The binder covers a broad, strongly basic surface of bacterial large ribosomal subunit protein uL22. The site runs from a helix and a neighbouring strand near the N-terminus out along an extended pair of strands, where arginines and lysines surround a few exposed nonpolar side chains. The binder is an acidic, helical minibinder of 88 residues.

Target sequence: MQAAAKLRFARISAQKGRLVADQIRGLPVEQALNILSFSNKKGADLMKKLLDSAIANAENNEGADIDELKVASVMVDEGPTMKRIRARAKGRAARILKRTSHFTVIVSDK

Starting binder sequence: PIQEIIDRFYKELDDLIDEAIDIENDPNQIESLKILKIKIQILKEKVENLIEEEENIENLLELEVLKEHVEEFEEDVDEFLEEVKEEQ

In silico complex, binder last:
Amino acid sequence: MQAAAKLRFARISAQKGRLVADQIRGLPVEQALNILSFSNKKGADLMKKLLDSAIANAENNEGADIDELKVASVMVDEGPTMKRIRARAKGRAARILKRTSHFTVIVSDK
Amino acid sequence: PIQEIIDRFYKELDDLIDEAIDIENDPNQIESLKILKIKIQILKEKVENLIEEEENIENLLELEVLKEHVEEFEEDVDEFLEEVKEEQ
């Protein structure tokens, strides 16, 4: 069985998000949660919440046993680049760009 | 559907950011930034109201991320306003 969870517009570049994804791909979900809980990487907190959601979907919708679940897939896609403003001296402002990404987590017992 | 509402709020945010960019050349920067802060607070309240009503975990995560985007922008505007005040 499989269950998924998705999150759009995470405040992290896809490149940095993939570093978080690489830490947990293929692992038992309990080990993955522990890694994310102690990770200093940006986006680890969001990934943990998303993994919790995927696990809940597996339990609630499919009757899955958590002890059998693994992180089957973690996909990090590039989202839109969003504009931001940054204050500069002398009452000026600069335009800056912030990258976003979309997370997908799939858990499976196979 | 909640996704369409979230998409509209992201468009509202993008429009407010465009307003902030235009304020750099505004002869009334302080007043325009104060008005902009009010608009940001209104958007933030709309997001918070949706969070209060929503029960789906994935939708709550999306709303939380949207709220963080709005709050980050609010901080940027606060810094801009402080810079403008220091120059006067």

Binder helices 1 and 3 form most of the starting interface, reaching from target R8, F9 and R11, past K83, R84 and I85, to the loop at K90 and G91. The structures and binding outcomes described here are all predictions, with no experimental measurement behind them. Each candidate is built on and compared with the reference, meaning the best design so far.

## Candidate 1: E24Y and F80M

With E24Y and F80M, the binder is predicted to bind worse than the starting design. Binder Y24 rests against target G91 and R92 but lacks the hydrogen bond that E24 makes to the target A93 backbone. Binder M80 retains target I85 and A93 while losing R92. Either loss could account for the result.

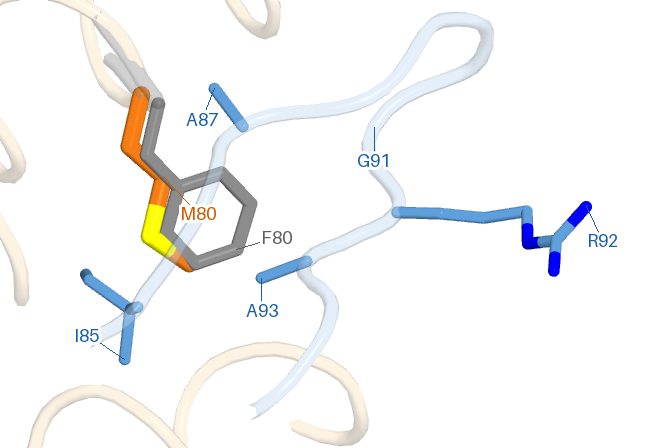
F80M near target I85, R92 and A93, with the old side chain in gray, the new one in orange and target residues in blue. In every panel, a dashed line is a polar contact in that particular model; the text counts only contacts that most of the models share.

## Candidate 2: E58K and F80W

The pair E58K and F80W underperforms in silico. Binder E58 contacts target A5 and hydrogen bonds to the K6 backbone, whereas K58 only grazes target S53. The larger binder W80 reaches target A87 and the G91 backbone but leaves R92, and binder A20 separates from target I85. The cost cannot be assigned to one substitution.

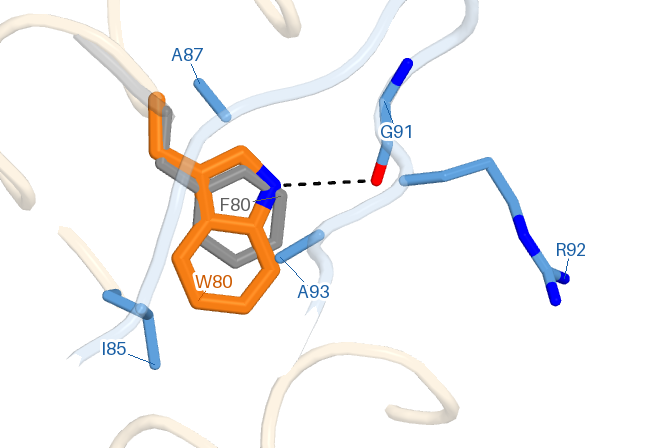
F80W beside target I85, A87, G91, R92 and A93.

## Candidate 3: E79R and E87D

Combining E79R with E87D leaves predicted binding about the same, and neither is kept. Binder position 79 hardly reaches target A87 with either side chain, which may explain why reversing its charge is tolerated. The shorter binder D87 still touches target K90, although the hydrogen bond to that residue's backbone is gone.

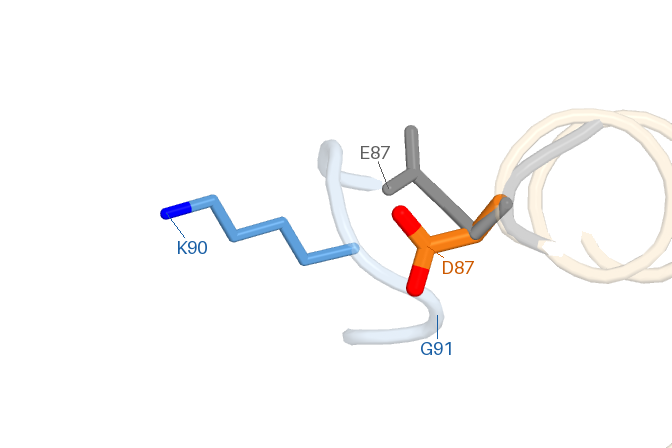
E87D next to target K90 and G91.

## Candidate 4: Y10E and D76F

The predicted effect of Y10E with D76F is strongly negative. In the reference, binder Y10 lies against target F9 and M82, and binder D76 against target I85. The candidate has no reliable bound arrangement, so its contacts cannot be interpreted. Plausibly, a charge suits the nonpolar patch poorly, or removing an acid near the target's arginines is costly.

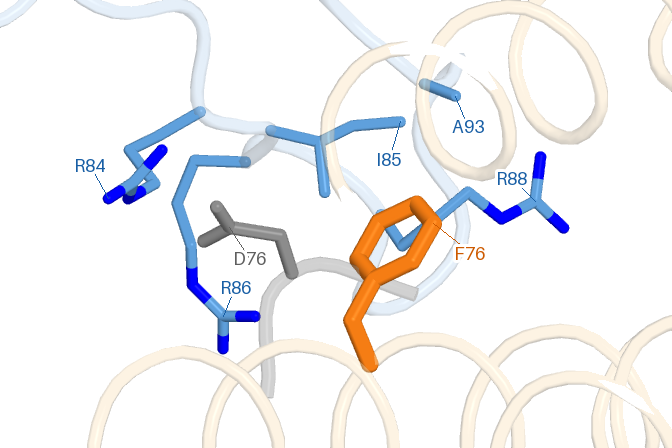
D76F with target R84, I85, R86, R88 and A93.

## Candidate 5: Q3N and E58K

A binder carrying Q3N and E58K is predicted to bind more weakly. Binder position 3 remains at the margin of target R8, while K58 again gives up the contacts with target A5 and the K6 backbone. Lysine cannot accept a hydrogen bond as glutamate does, and it adds positive charge against a basic protein. E58K is thus the likelier cause, though it is never tested alone.

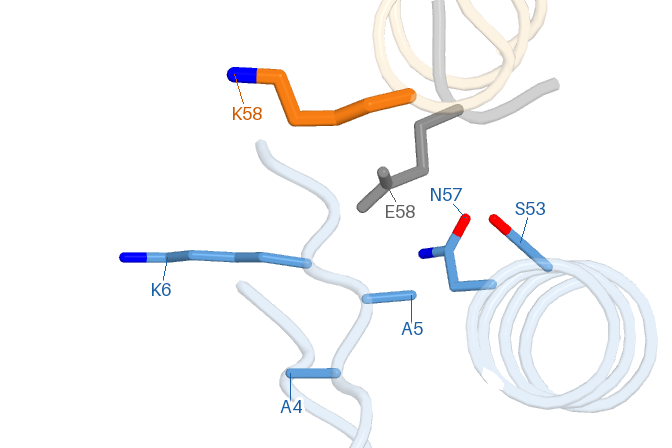
E58K near target A5, K6 and S53.

## Candidate 6: E64Y and E68W

Introducing E64Y and E68W gives a candidate that is inferior by the score. Binder E64 and E68 form salt bridges with target K49 and R11, respectively. Afterwards, binder Y64 has no persistent partner and W68 merely leans on target R11. Aromatic bulk appears to be a poor exchange for charge pairing here, and the starting design remains the reference.

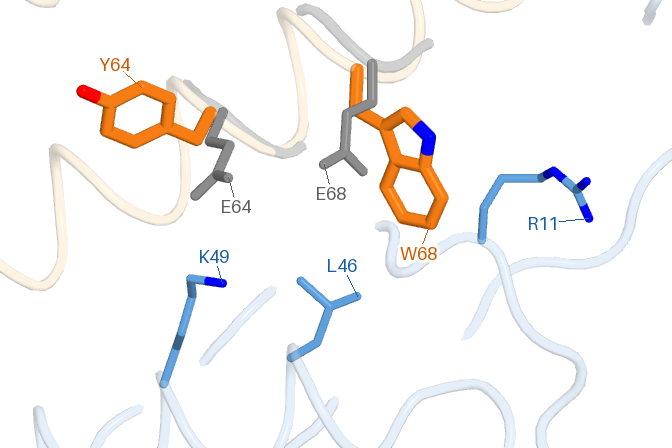
E68W and E64Y facing target R11, L46 and K49.

## Candidate 7: D14Q and E24N

With D14Q and E24N, the binder is predicted to bind better. Binder D14 forms a salt bridge with target K83; the longer, neutral Q14 instead lies along target M82 and K83 and hydrogen bonds to the K83 backbone. Binder N24 preserves both the contact with target R92 and the A93 backbone bond that tyrosine loses.

Elsewhere, target R84 gains a salt bridge with binder D76 and loses its hydrogen bond with binder H69, while binder E87 loses its bond to the target K90 backbone. The closer fit at position 14 is a plausible source of the gain, but is not isolated. Both substitutions enter the reference.

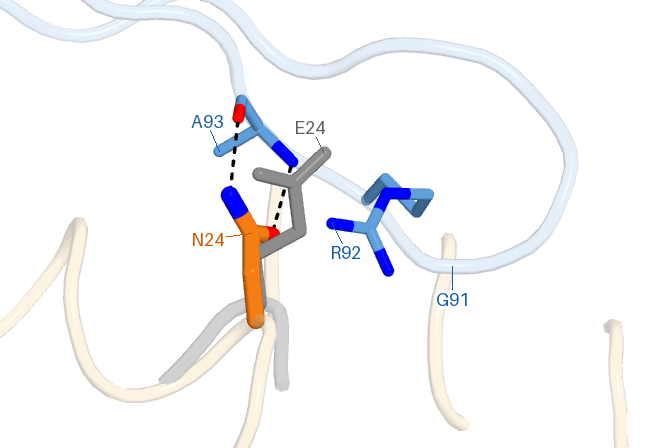
E24N beside target G91, R92 and A93.

## Candidate 8: E72K and E87Q

The pair E72K and E87Q underperforms by a wide margin in silico. Binder E72 bridges target R11 and R84, and binder E87 touches target K90. In the candidate, the binder sits differently and neither new side chain holds a stable contact. Placing a lysine where an acid pairs with two arginines probably creates repulsion, which could explain the shift.

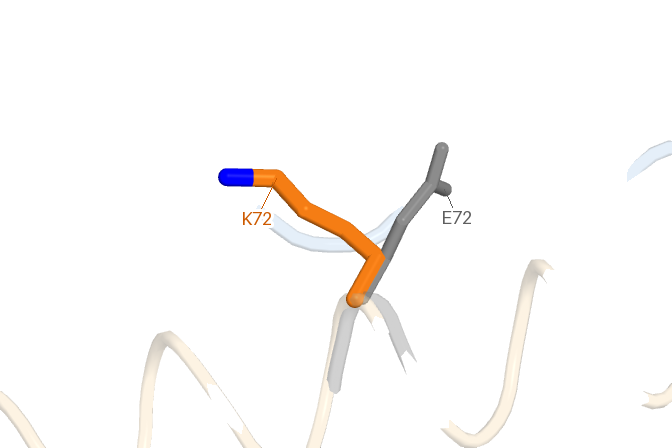
E72K with the old binder laid onto the new pose, where no target residue is close enough to be drawn.

## Candidate 9: Y10L and E72D

Together, Y10L and E72D outperform the reference in silico, and both are carried forward. Binder L10 keeps a nonpolar contact with target F9, though not with M82. Binder D72 no longer lies along target R11 but retains the salt bridges to R11 and R84. In addition, binder Q3 gains a backbone hydrogen bond with target R8, and binder V65 meets target F9. Smaller side chains of similar character may let the helices settle closer to this strand.

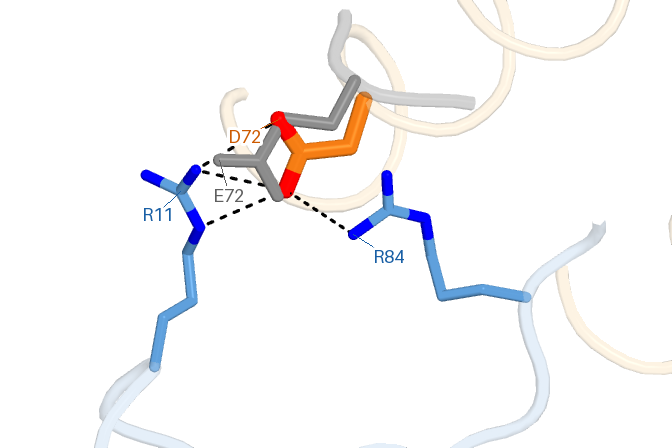
E72D with target R11 and R84.

## Candidate 10: F80M and E83Q

For F80M with E83Q, the predicted effect is negative. Binder M80 exchanges target R92 for A87, and binder Q83 leaves target R88 to hydrogen bond with the G91 backbone. New contacts also form with target A93 and M82, so the contacts alone do not explain the decline. Every replacement of binder F80 loses target R92 and accompanies a poorer outcome, suggesting a preference for phenylalanine, although a second substitution is always present.

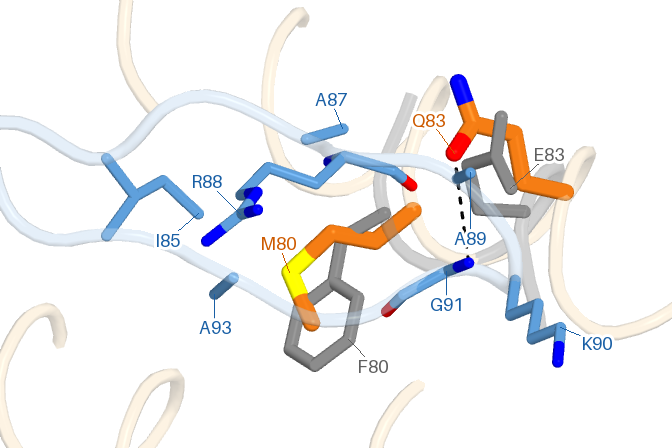
F80M and E83Q near target I85, A87, R88, G91 and A93.

## Candidate 11: I21M and I57Q

The candidate with I21M and I57Q is about level with the reference by the score and is not adopted. Binder M21 covers target I85, A94 and R95 as isoleucine does, and adds A93. Binder Q57 largely withdraws from target S53. Position 21 seems to accept another nonpolar side chain, although small opposing effects could be cancelling.

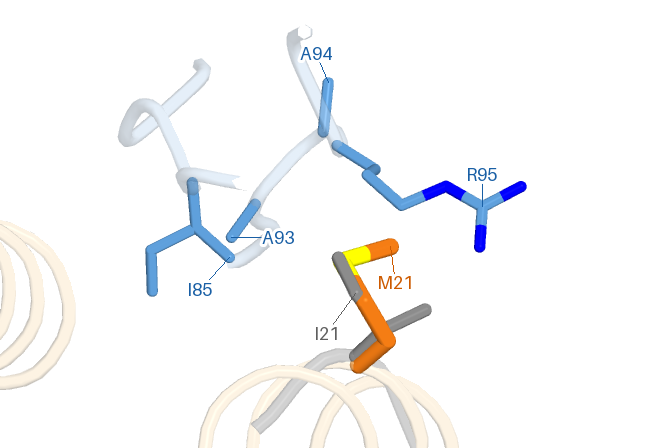
I21M against target I85, A93, A94 and R95.

## Candidate 12: I21N and E87Q

A binder carrying I21N and E87Q is predicted to bind much more weakly. Binder N21 only skims the surface around target I85 and R95 that isoleucine covers, and the backbone hydrogen bonds linking binder Q3 and E62 to target R8 disappear. Binder Q87 still contacts target K90. The likelier cause is therefore the short polar amide at position 21, where nonpolar packing is lost.

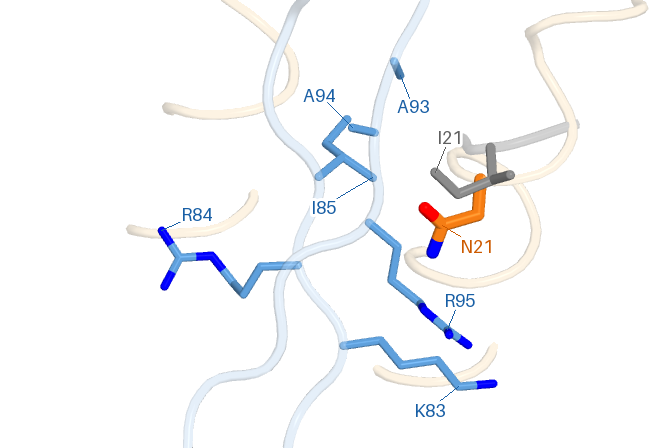
I21N near target K83, R84, I85, A94 and R95.

## Candidate 13: I6M and D76Y

With I6M and D76Y, the design is far inferior by the score. Binder Y76 keeps target I85 and hydrogen bonds to R86, but forfeits the salt bridge with R84. Binder M6 loses the faint contact of I6 with target R8 and F9. Binder Q3 and E62 also lose their backbone bonds with target R8, and binder A20 leaves target I85. Both aromatic replacements of binder D76 accompany large declines, which suggests that a ring fits poorly there.

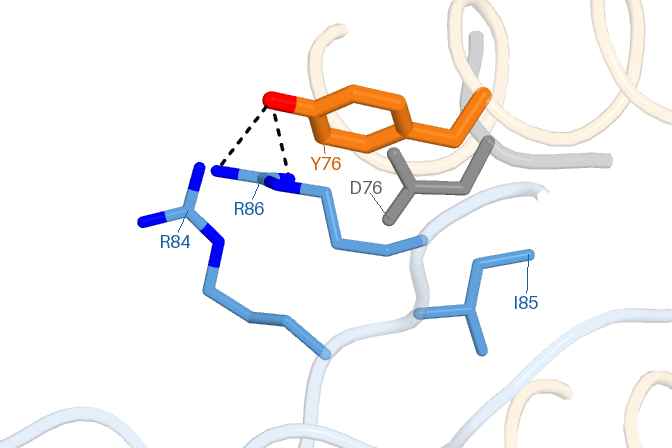
D76Y beside target R84, I85 and R86.

## Candidate 14: I17A and F73I

For I17A with F73I, the predicted effect is positive, and this candidate becomes the reference. Binder A17 gives up most of the contact that I17 makes with target K83 and R84, while binder I73 touches target R84 as well as I85. Binder D18, I21 and H69 gain packing against target K83, A93 and M82, respectively, though binder F80 loses target I85. Reduced bulk may allow the target strands to seat more closely; the individual contributions are unresolved.

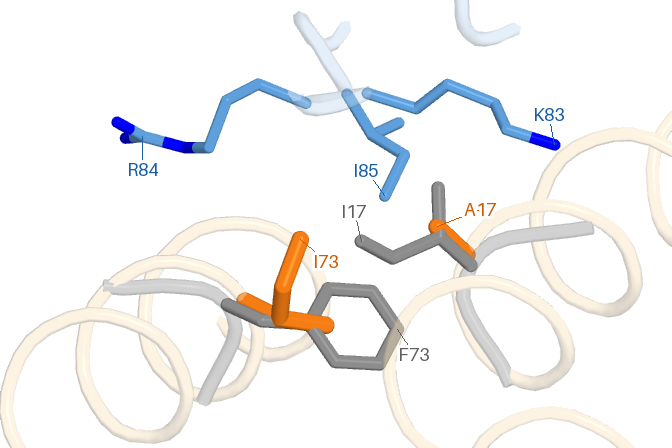
F73I and I17A facing target K83, R84 and I85.

## Candidate 15: E83K and E87Q

The predicted effect of E83K with E87Q is roughly neutral, so the reference stands. Binder K83 makes fuller contact with target A87, and binder Q87 adds hydrogen bonds to the backbone of target K90 and G91, while binder I73 loses target I85. The tolerance of E87Q here supports the inference that E72K and I21N drive the declines in candidates 8 and 12.

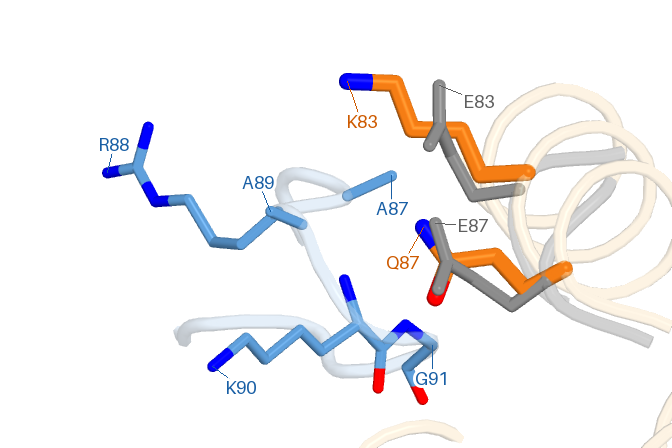
E83K and E87Q along target A87, R88, A89, K90 and G91.

## Candidate 16: D18N and D76E

With D18N and D76E, the binder is predicted to bind about as well as the reference, and neither is retained. Binder N18 trades salt bridges with target K83 and R95 for a hydrogen bond to R95. Binder E76 preserves the salt bridge to target R84 and the bond to the I85 backbone, and binder F80 replaces I73 against target I85. Position 76 appears to accommodate either acid.

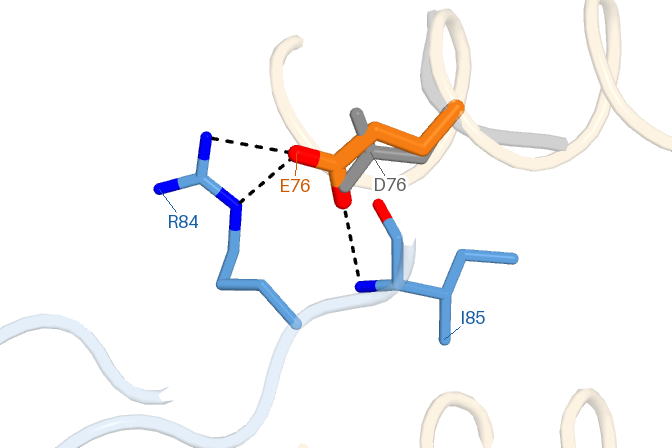
D76E next to target R84 and I85.

## The resulting design

The best design is candidate 14, which carries Y10L, D14Q, I17A, E24N, E72D and F73I. It is predicted to bind far better than the starting design, and its interface is modelled with confidence.

Final binder sequence: PIQEIIDRFLKELQDLADEAIDINNDPNQIESLKILKIKIQILKEKVENLIEEEENIENLLELEVLKEHVEDIEEDVDEFLEEVKEEQ

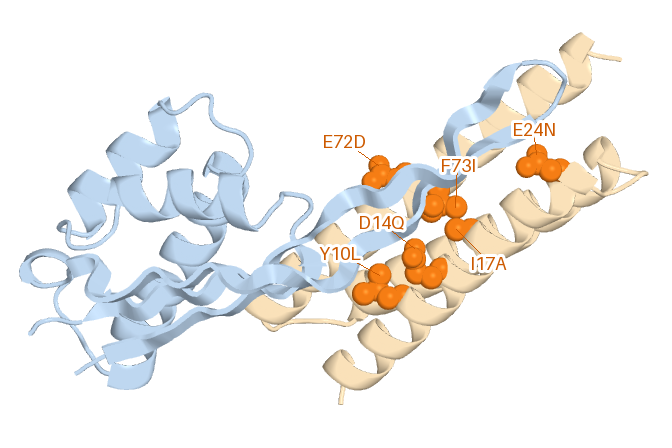
The whole final complex, with the target in pale blue, the binder in pale orange and side chains that differ from the start as orange spheres.

## What the predictions favor

Because substitutions come in pairs, preferences at single positions are inferences. The predictions favor acids opposite the target's basic residues, above all binder D72 between target R11 and R84, and aspartate or glutamate at binder position 76 beside target R84. They also favor keeping binder E58, E64 and E68. Hydrogen bonds to exposed target backbone recur along the site, from binder E58 and E62 on the N-terminal strand to the amides Q14 and N24 at target K83 and A93.

Nonpolar contacts are best made by moderately sized side chains: binder L10 on target F9 and M82, and binder I73 with isoleucine or methionine at 21 around target I85. A small alanine at binder position 17 is favored in combination with I73, and binder F80 suits target R92 and A93. Binder positions 79, 83 and 87 appear more permissive.

The predictions disfavor lysine at binder positions 58 and 72, aromatic rings in place of the salt-bridging acids, a small polar residue at 21, and possibly a charge at 10.